The surface covered by the binder joined a helical stretch of the target, with both aromatic and acidic side chains, to neighboring strands and the two ends of the chain. The target was a DUF4375 domain-containing protein from Streptomycetaceae, and the binder was a 64-residue miniprotein with three helices. All structures and binding outcomes described here came from computation rather than measurement.

Target sequence: MSFRGYWVVMPVPVDVVADVAPVFTPLIDAQAAAGREGLERWRHESPGRPDVTELHDLAAPYLLDDHLDVLFGIWGTHEAAGTFLESSCRKGYPAVGLAHALRAERFLALPGWFGHFVLTPQEVRATLPAVQAALDLTPDQRSTVEQRLYDILDEVSEEDAAALLDDLVPVWRRAAATGQGLIGAQAVPC

Starting binder sequence: SEEKEIQLAILRIASKFRKKVRNNKLDYEELKEALEEMIRELLKVYREAEDKEEFIRILKKIIF

Structure prediction before any mutation:
Amino acid sequence: MSFRGYWVVMPVPVDVVADVAPVFTPLIDAQAAAGREGLERWRHESPGRPDVTELHDLAAPYLLDDHLDVLFGIWGTHEAAGTFLESSCRKGYPAVGLAHALRAERFLALPGWFGHFVLTPQEVRATLPAVQAALDLTPDQRSTVEQRLYDILDEVSEEDAAALLDDLVPVWRRAAATGQGLIGAQAVPC
Amino acid sequence: SEEKEIQLAILRIASKFRKKVRNNKLDYEELKEALEEMIRELLKVYREAEDKEEFIRILKKIIF
Repeated sequence: MSFRGYWVVMPVPVDVVADVAPVFTPLIDAQAAAGREGLERWRHESPGRPDVTELHDLAAPYLLDDHLDVLFGIWGTHEAAGTFLESSCRKGYPAVGLAHALRAERFLALPGWFGHFVLTPQEVRATLPAVQAALDLTPDQRSTVEQRLYDILDEVSEEDAAALLDDLVPVWRRAAATGQGLIGAQAVPC
Repeated sequence: SEEKEIQLAILRIASKFRKKVRNNKLDYEELKEALEEMIRELLKVYREAEDKEEFIRILKKIIF
């Protein structure tokens, strides 16, 4: 039996952000502080052939492991059809896969820590231009990024790989247009 | 929707089991109890699901 890694990006009302931030934000900030040297090493190596094992450790896909009940509660309460990014991959971590595929230069335009973030509506609006630019790929760049996704997310389907590249900006835009916050989280429930 | 309810129920059950075994400090009886609880909870979701085939599809995606 193998694991399945999840990454969800959830538009939520500002009061949900306020409730969740005291729980998630200290964990994310502590991880970012602890990972500073590893992040700089990954950033330096990323244009070449970065160490994928170190990237998985750096990205901390289990960061919120003790708070998955909070995550599932938000997911169950606030999801409307097609409003979330809901990405998963057997034997893989979708957010880590995106980091590998885009490389540090593009991926670090995303806030938080490797797909873990708690954004107020104001922060969603402030970060949208950079997120759009990071995922604005020419056809040649997209082909390269897709190949890197297949290399690290061995069992990812073409549809799911495309969703990682295509669905994040629309989720960000909708949240910005509707005055919502965003909660991003990796989870490995089993 | 029923699909989402089944998905989150299975995710909660699987997460609970993983949390219990994550430390690798369970003896045989503790592991047995955790597995039995997980199975019992999964079978309850199956019994309550209107679409049994959808339950199996989602279970296979998450667990297998």

In the starting model, the binder's first helix laid L8, L11 and R12 across an aromatic patch formed by target Y6, F72 and W75. Salt bridges flanked this patch, from binder K4 to target E86 and from binder R18 and R22 to target D65. The end of the binder's chain lay against target R4 and R90.

The first design carried K61D, in the third helix, where the lysine had rested against target R4 and made a backbone hydrogen bond to it. The mutation was predicted to improve binding. The aspartate kept those contacts and added a salt bridge with target R4 and a backbone hydrogen bond to target R90. Replacing a positive charge with a negative one beside these arginines probably turned repulsion into attraction. Contacts also shifted along the first helix, where binder R12 paired with target D69 and binder A14 and F17 met target F3. K61D was carried forward.

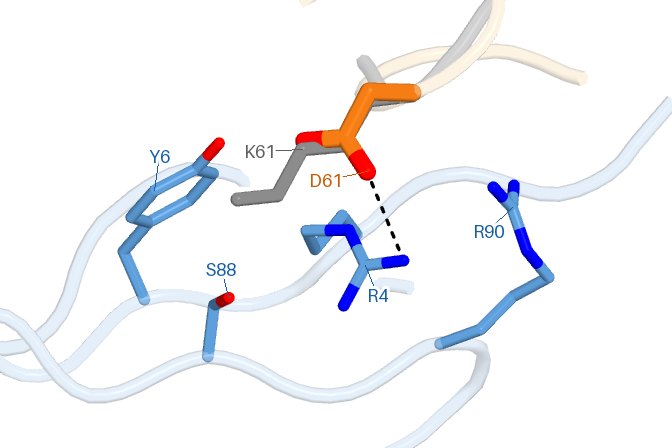
K61D is shown with the old side chain in gray, the new one in orange, and target R4, Y6, S88 and R90 in blue. Throughout, dashed lines are the polar contacts of just the one model drawn; the discussion ignores those that don't recur across predictions.

The next design combined K4L, A14Y and S15M in the first helix. Binder K4 had contacted target E79 and paired with E86, binder A14 had touched target F3, and binder S15 had grazed target L68, F72 and V188. Together the mutations were predicted to weaken binding greatly, and the binder could not be placed reliably. A lost salt bridge or crowding at two formerly small positions could have been responsible.

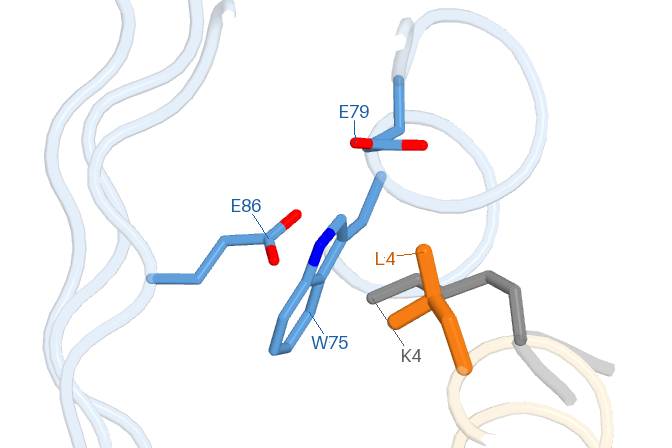
K4L is shown with target W75, E79 and E86.

M38Y changed a second-helix methionine that had lain against target M1. It was computed to be unfavorable. The tyrosine found no lasting contact, and binder A14 and F17 both lost target F3. A flexible methionine may have suited the target's N-terminal segment better than a rigid ring.

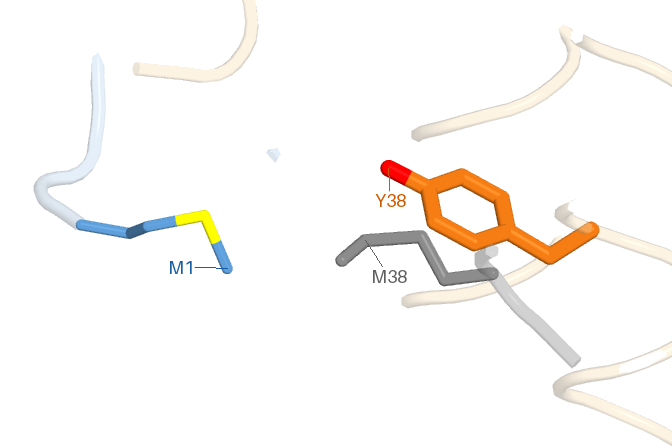
M38Y appears beside target M1.

L8Q, R47E and R57E altered one position in each helix. Binder L8 had covered target F72 and W75, whereas neither arginine had a persistent partner on the target. This design was predicted to impair binding severely and yielded no dependable bound arrangement. A polar amide was plausibly a poor substitute for leucine on the aromatic patch, although the charge reversals might also have affected the binder's fold or its attraction to the acidic target.

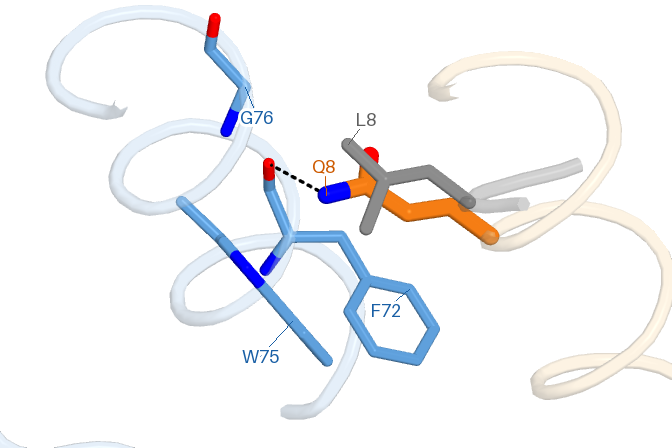
L8Q is drawn with target F72, W75 and G76.

R12I, F17I and R18D came next. Binder R12 had paired with target D69 and leaned on F72, binder F17 had touched target F3, and binder R18 had contacted target F3 and C190, hydrogen bonding to the latter's backbone. The combination was computed to be highly unfavorable. Binder I12 kept target F72 without the salt bridge, binder I17 lost contact, and binder D18 retained only target C190. The backbone hydrogen bond from binder I62 to target R4 also disappeared. Removing positive charge near an acidic surface probably contributed, but the individual effects were not separable.

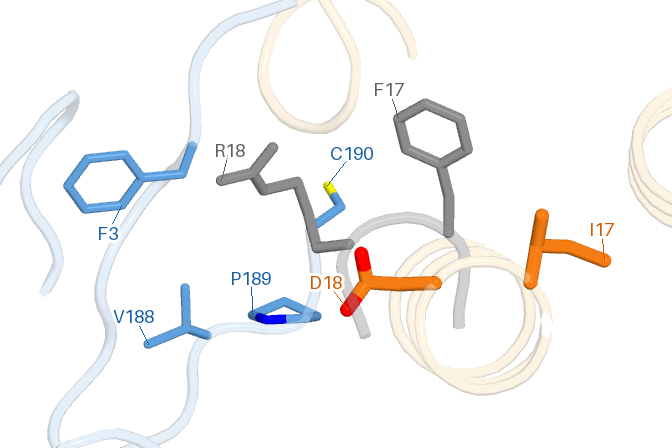
R18D and F17I are shown with target F3, V188, P189 and C190.

L8F enlarged the binder leucine that sat on target F72 and W75. Predicted binding was essentially unchanged. The phenylalanine kept both partners and reached target G76, while binder L11 lost target W75. The position appeared to accept a larger hydrophobic group without profiting from it, and leucine was retained.

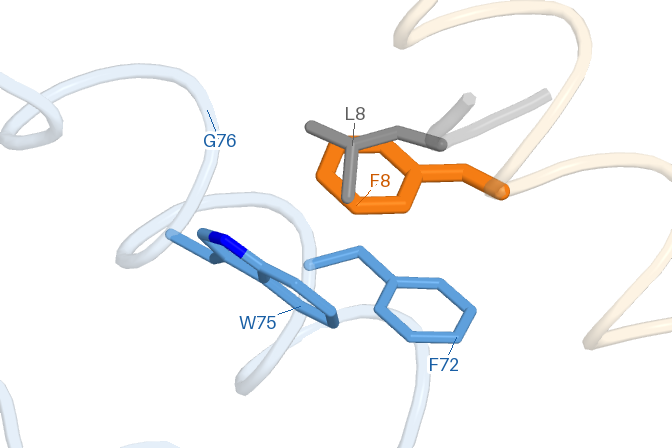
L8F appears with target F72, W75 and G76.

S15L replaced the binder serine that only skimmed target L68, F72 and V188. This mutation was predicted to weaken binding. The leucine settled against target L68 and F72, but binder F17 lost target F3. Its shape may have gained local contact at the expense of the fit farther along the helix.

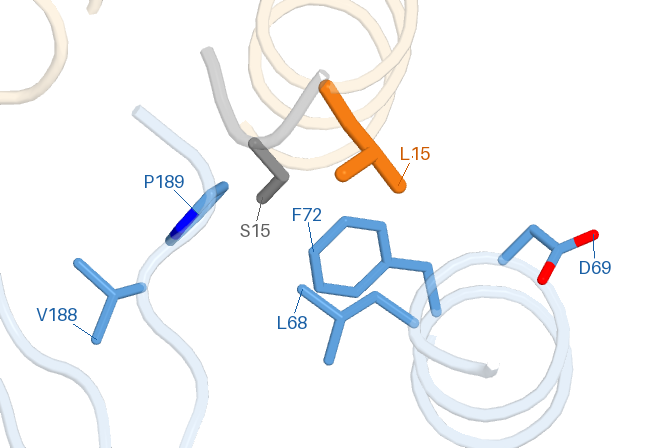
S15L is drawn among target L68, D69, F72, V188 and P189.

Another design joined K4R, L11W and I62L. Binder K4 had engaged target E79 and E86, binder L11 had nestled among target Y6, F72, W75 and V188, and binder I62 had shared a backbone hydrogen bond with target R4. The set was predicted to impair binding greatly, and no trustworthy complex emerged. Tryptophan may have been too large for so enclosed a site, though the two conservative mutations could not be excluded as causes.

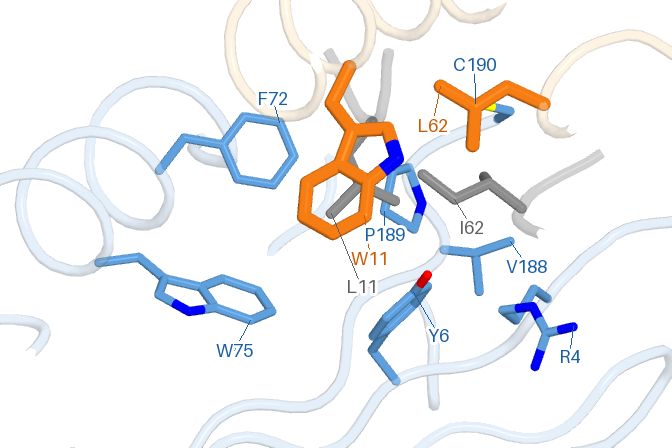
L11W and I62L are shown with target R4, Y6, F72, W75, V188, P189 and C190.

L11F, R12E and F17A changed the same enclosed leucine, the arginine paired with target D69, and the phenylalanine beside target F3. They were computed to be strongly unfavorable, leaving the binder's position uncertain. Each offered a possible explanation: a ring could crowd the aromatic patch, glutamate could repel target D69, and alanine could fall short of target F3.

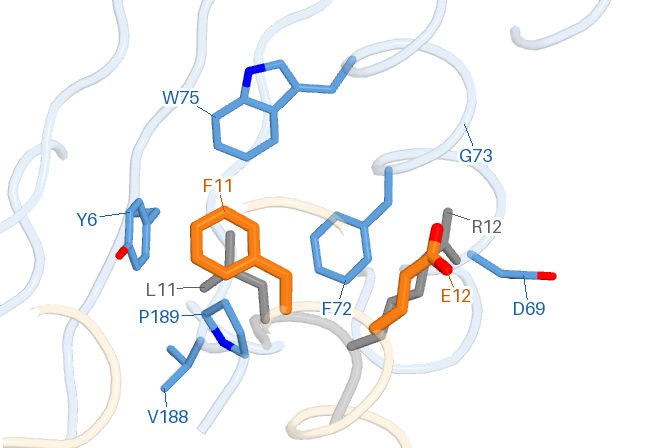
L11F and R12E appear with target Y6, D69, F72, G73, W75, V188 and P189.

Q7Y replaced a first-helix glutamine that had hydrogen bonded to target E86. On its own, it was predicted to weaken binding sharply. The tyrosine instead lay against target Y6 and hydrogen bonded to it, while binder K4 lost target E79 and binder R12 lost its salt bridge with target D69. Accommodating the ring apparently disturbed polar contacts along the helix.

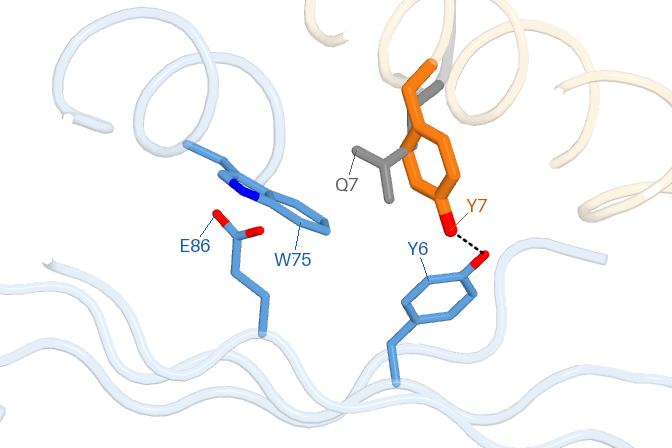
Q7Y is shown with target Y6, W75 and E86.

I63T altered a third-helix isoleucine that had rested on target M1 and F3 and bonded backbone to backbone with target S2. The mutation was predicted to impair binding. Threonine merely brushed target S2, and binder A14 and F17 lost target F3 as well. The hydrophobic isoleucine had probably helped hold the target's N-terminal segment against the binder.

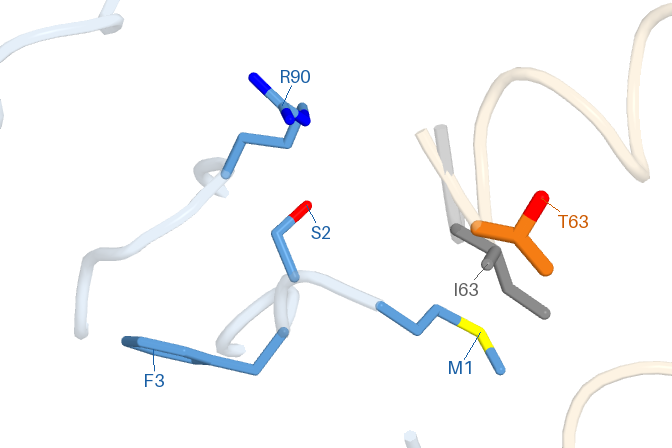
I63T is drawn with target M1, S2, F3 and R90.

S15I returned to the binder serine lying loosely by target L68, F72 and V188. It was predicted to strengthen binding. The isoleucine contacted target L68, A187, V188 and P189, and binder A14 also reached target P189, although binder R22 lost its salt bridge with target D65. Given the result with leucine, hydrophobicity alone was not the explanation. Branching nearer the backbone probably let isoleucine fill the space beside the target's C-terminal segment. S15I joined K61D in the best design so far.

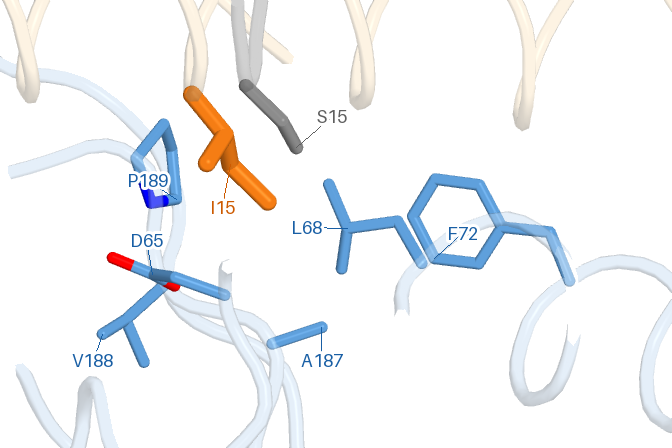
S15I appears among target D65, L68, F72, A187, V188 and P189.

On that background, L8F was combined with R18T and D27S. Binder L8 still covered target F72 and W75, and binder D27 lay in a loop without a regular partner. Binder R18 now touched target Y62, P189 and C190, paired with target D65, and hydrogen bonded to the backbone of target V188. The design was computed to be roughly neutral and was not kept. Binder F8 again reached target G76, while binder T18 met target F3 and P189 and hydrogen bonded to the proline's backbone. Binder R22 regained its salt bridge with target D65, perhaps compensating for the missing arginine.

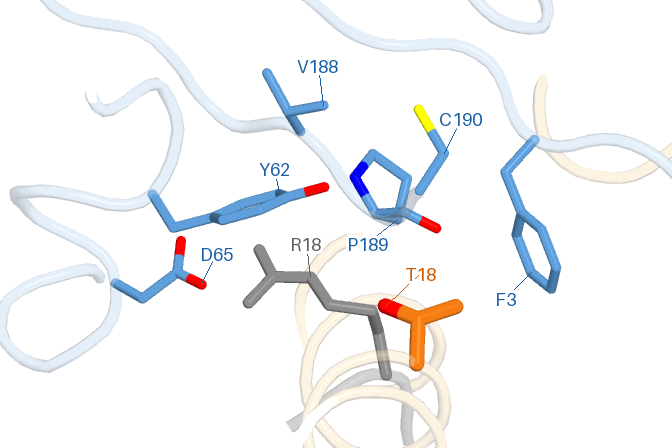
R18T is shown with target F3, Y62, D65, V188, P189 and C190.

R18T was then combined with L35K and L43E, replacing the same arginine and two second-helix leucines that had no sustained target contact. This combination was predicted to improve binding. The threonine and binder R22 behaved as in the preceding design, binder K35 lightly touched target M1, and binder E43 remained without a partner. The contacts did not explain the gain, since R18T had also appeared in a neutral design. Charged residues may have suited the second helix better, but no mutation could be credited alone. All three were carried forward.

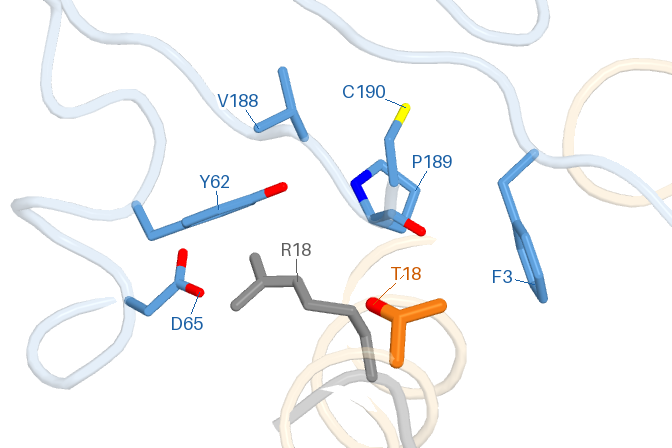
R18T is drawn against target F3, Y62, D65, V188, P189 and C190.

R22I, K35F and I63Y followed. Binder R22 had contacted target Y62 and paired with D65, and binder K35 had grazed target M1. Binder I63 had lain on target M1 and F3, with backbone hydrogen bonds to target S2 and R90. The design was computed to be very unfavorable and gave no reliable binding geometry. Loss of the salt bridge and added aromatic bulk near the target's N-terminus were both plausible causes.

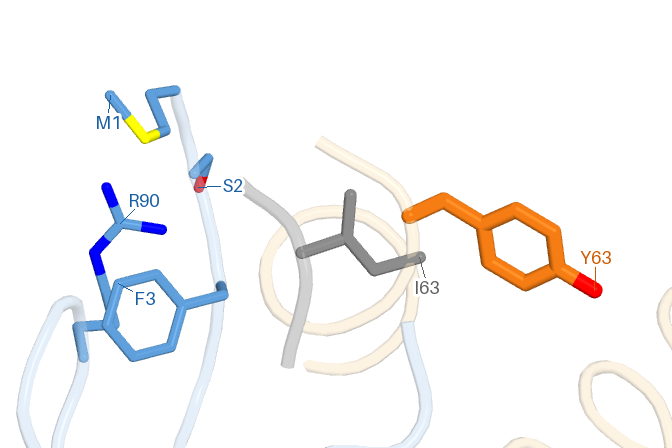
I63Y appears with target M1, S2, F3 and R90.

A14M lengthened the binder alanine tucked against target F3 and P189. This single mutation was predicted to weaken binding drastically. No convincing complex was obtained, so the methionine's contacts were unknown, but the site probably had room for little more than a methyl group. That reading also fitted the earlier design containing A14Y.

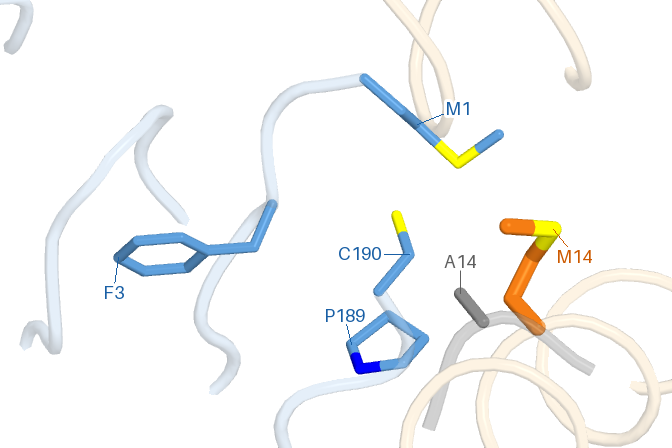
A14M is shown with target M1, F3, P189 and C190.

F17M exchanged the binder ring that touched target F3 for a flexible side chain. It was predicted to leave binding about the same and was not adopted. Methionine preserved the contact, suggesting that a hydrophobic group of sufficient reach could stand in for the ring.

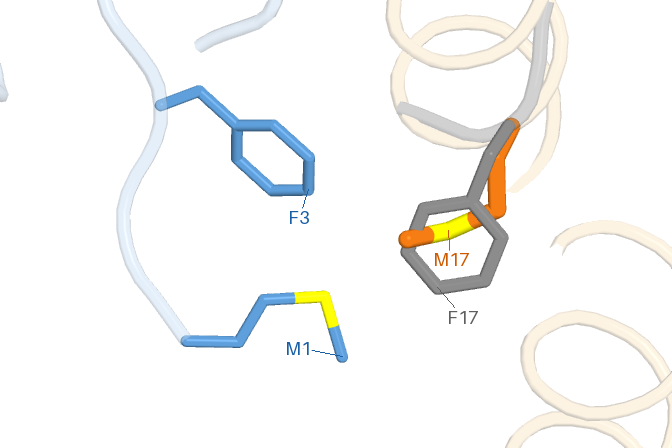
F17M is drawn with target M1 and F3.

The best design overall carried S15I, R18T, L35K, L43E and K61D, and was predicted to bind far better than the starting one.

Final binder sequence: SEEKEIQLAILRIAIKFTKKVRNNKLDYEELKEAKEEMIRELEKVYREAEDKEEFIRILKDIIF

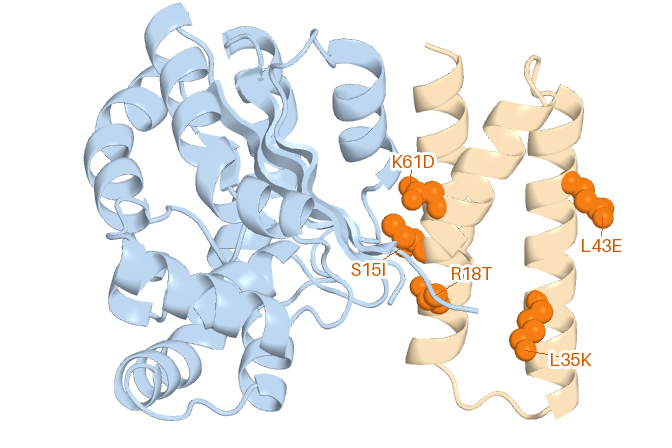
The final complex shows the target in pale blue and the binder in pale orange, with side chains that differ from the start as orange spheres.

Taken together, the predictions favored a first helix with a closely fitted hydrophobic center. Binder L8 and L11 covered the target's aromatic patch, with phenylalanine tolerated at position 8. Binder position 14 favored a small alanine, position 15 isoleucine over serine or leucine, and position 17 either phenylalanine or methionine against target F3, while position 18 accommodated arginine or threonine. Around this center, the favored designs matched the target's acidic residues, with binder K4 and Q7 at target E86, binder R12 at target D69, and binder R22 at target D65.

At the target's N-terminal segment, the predictions favored an acidic binder residue 61 beside target R4, backbone pairing through binder residues 62 and 63, and hydrophobic support from binder I63 and M38. They argued against bulk at binder position 14, tyrosine at 7 or 38, and a small polar residue at 63. Less certainly, because those mutations came in groups, they also disfavored aromatic rings at position 11, a polar residue at 8, and removal of the positive charges at 4, 12 and 22.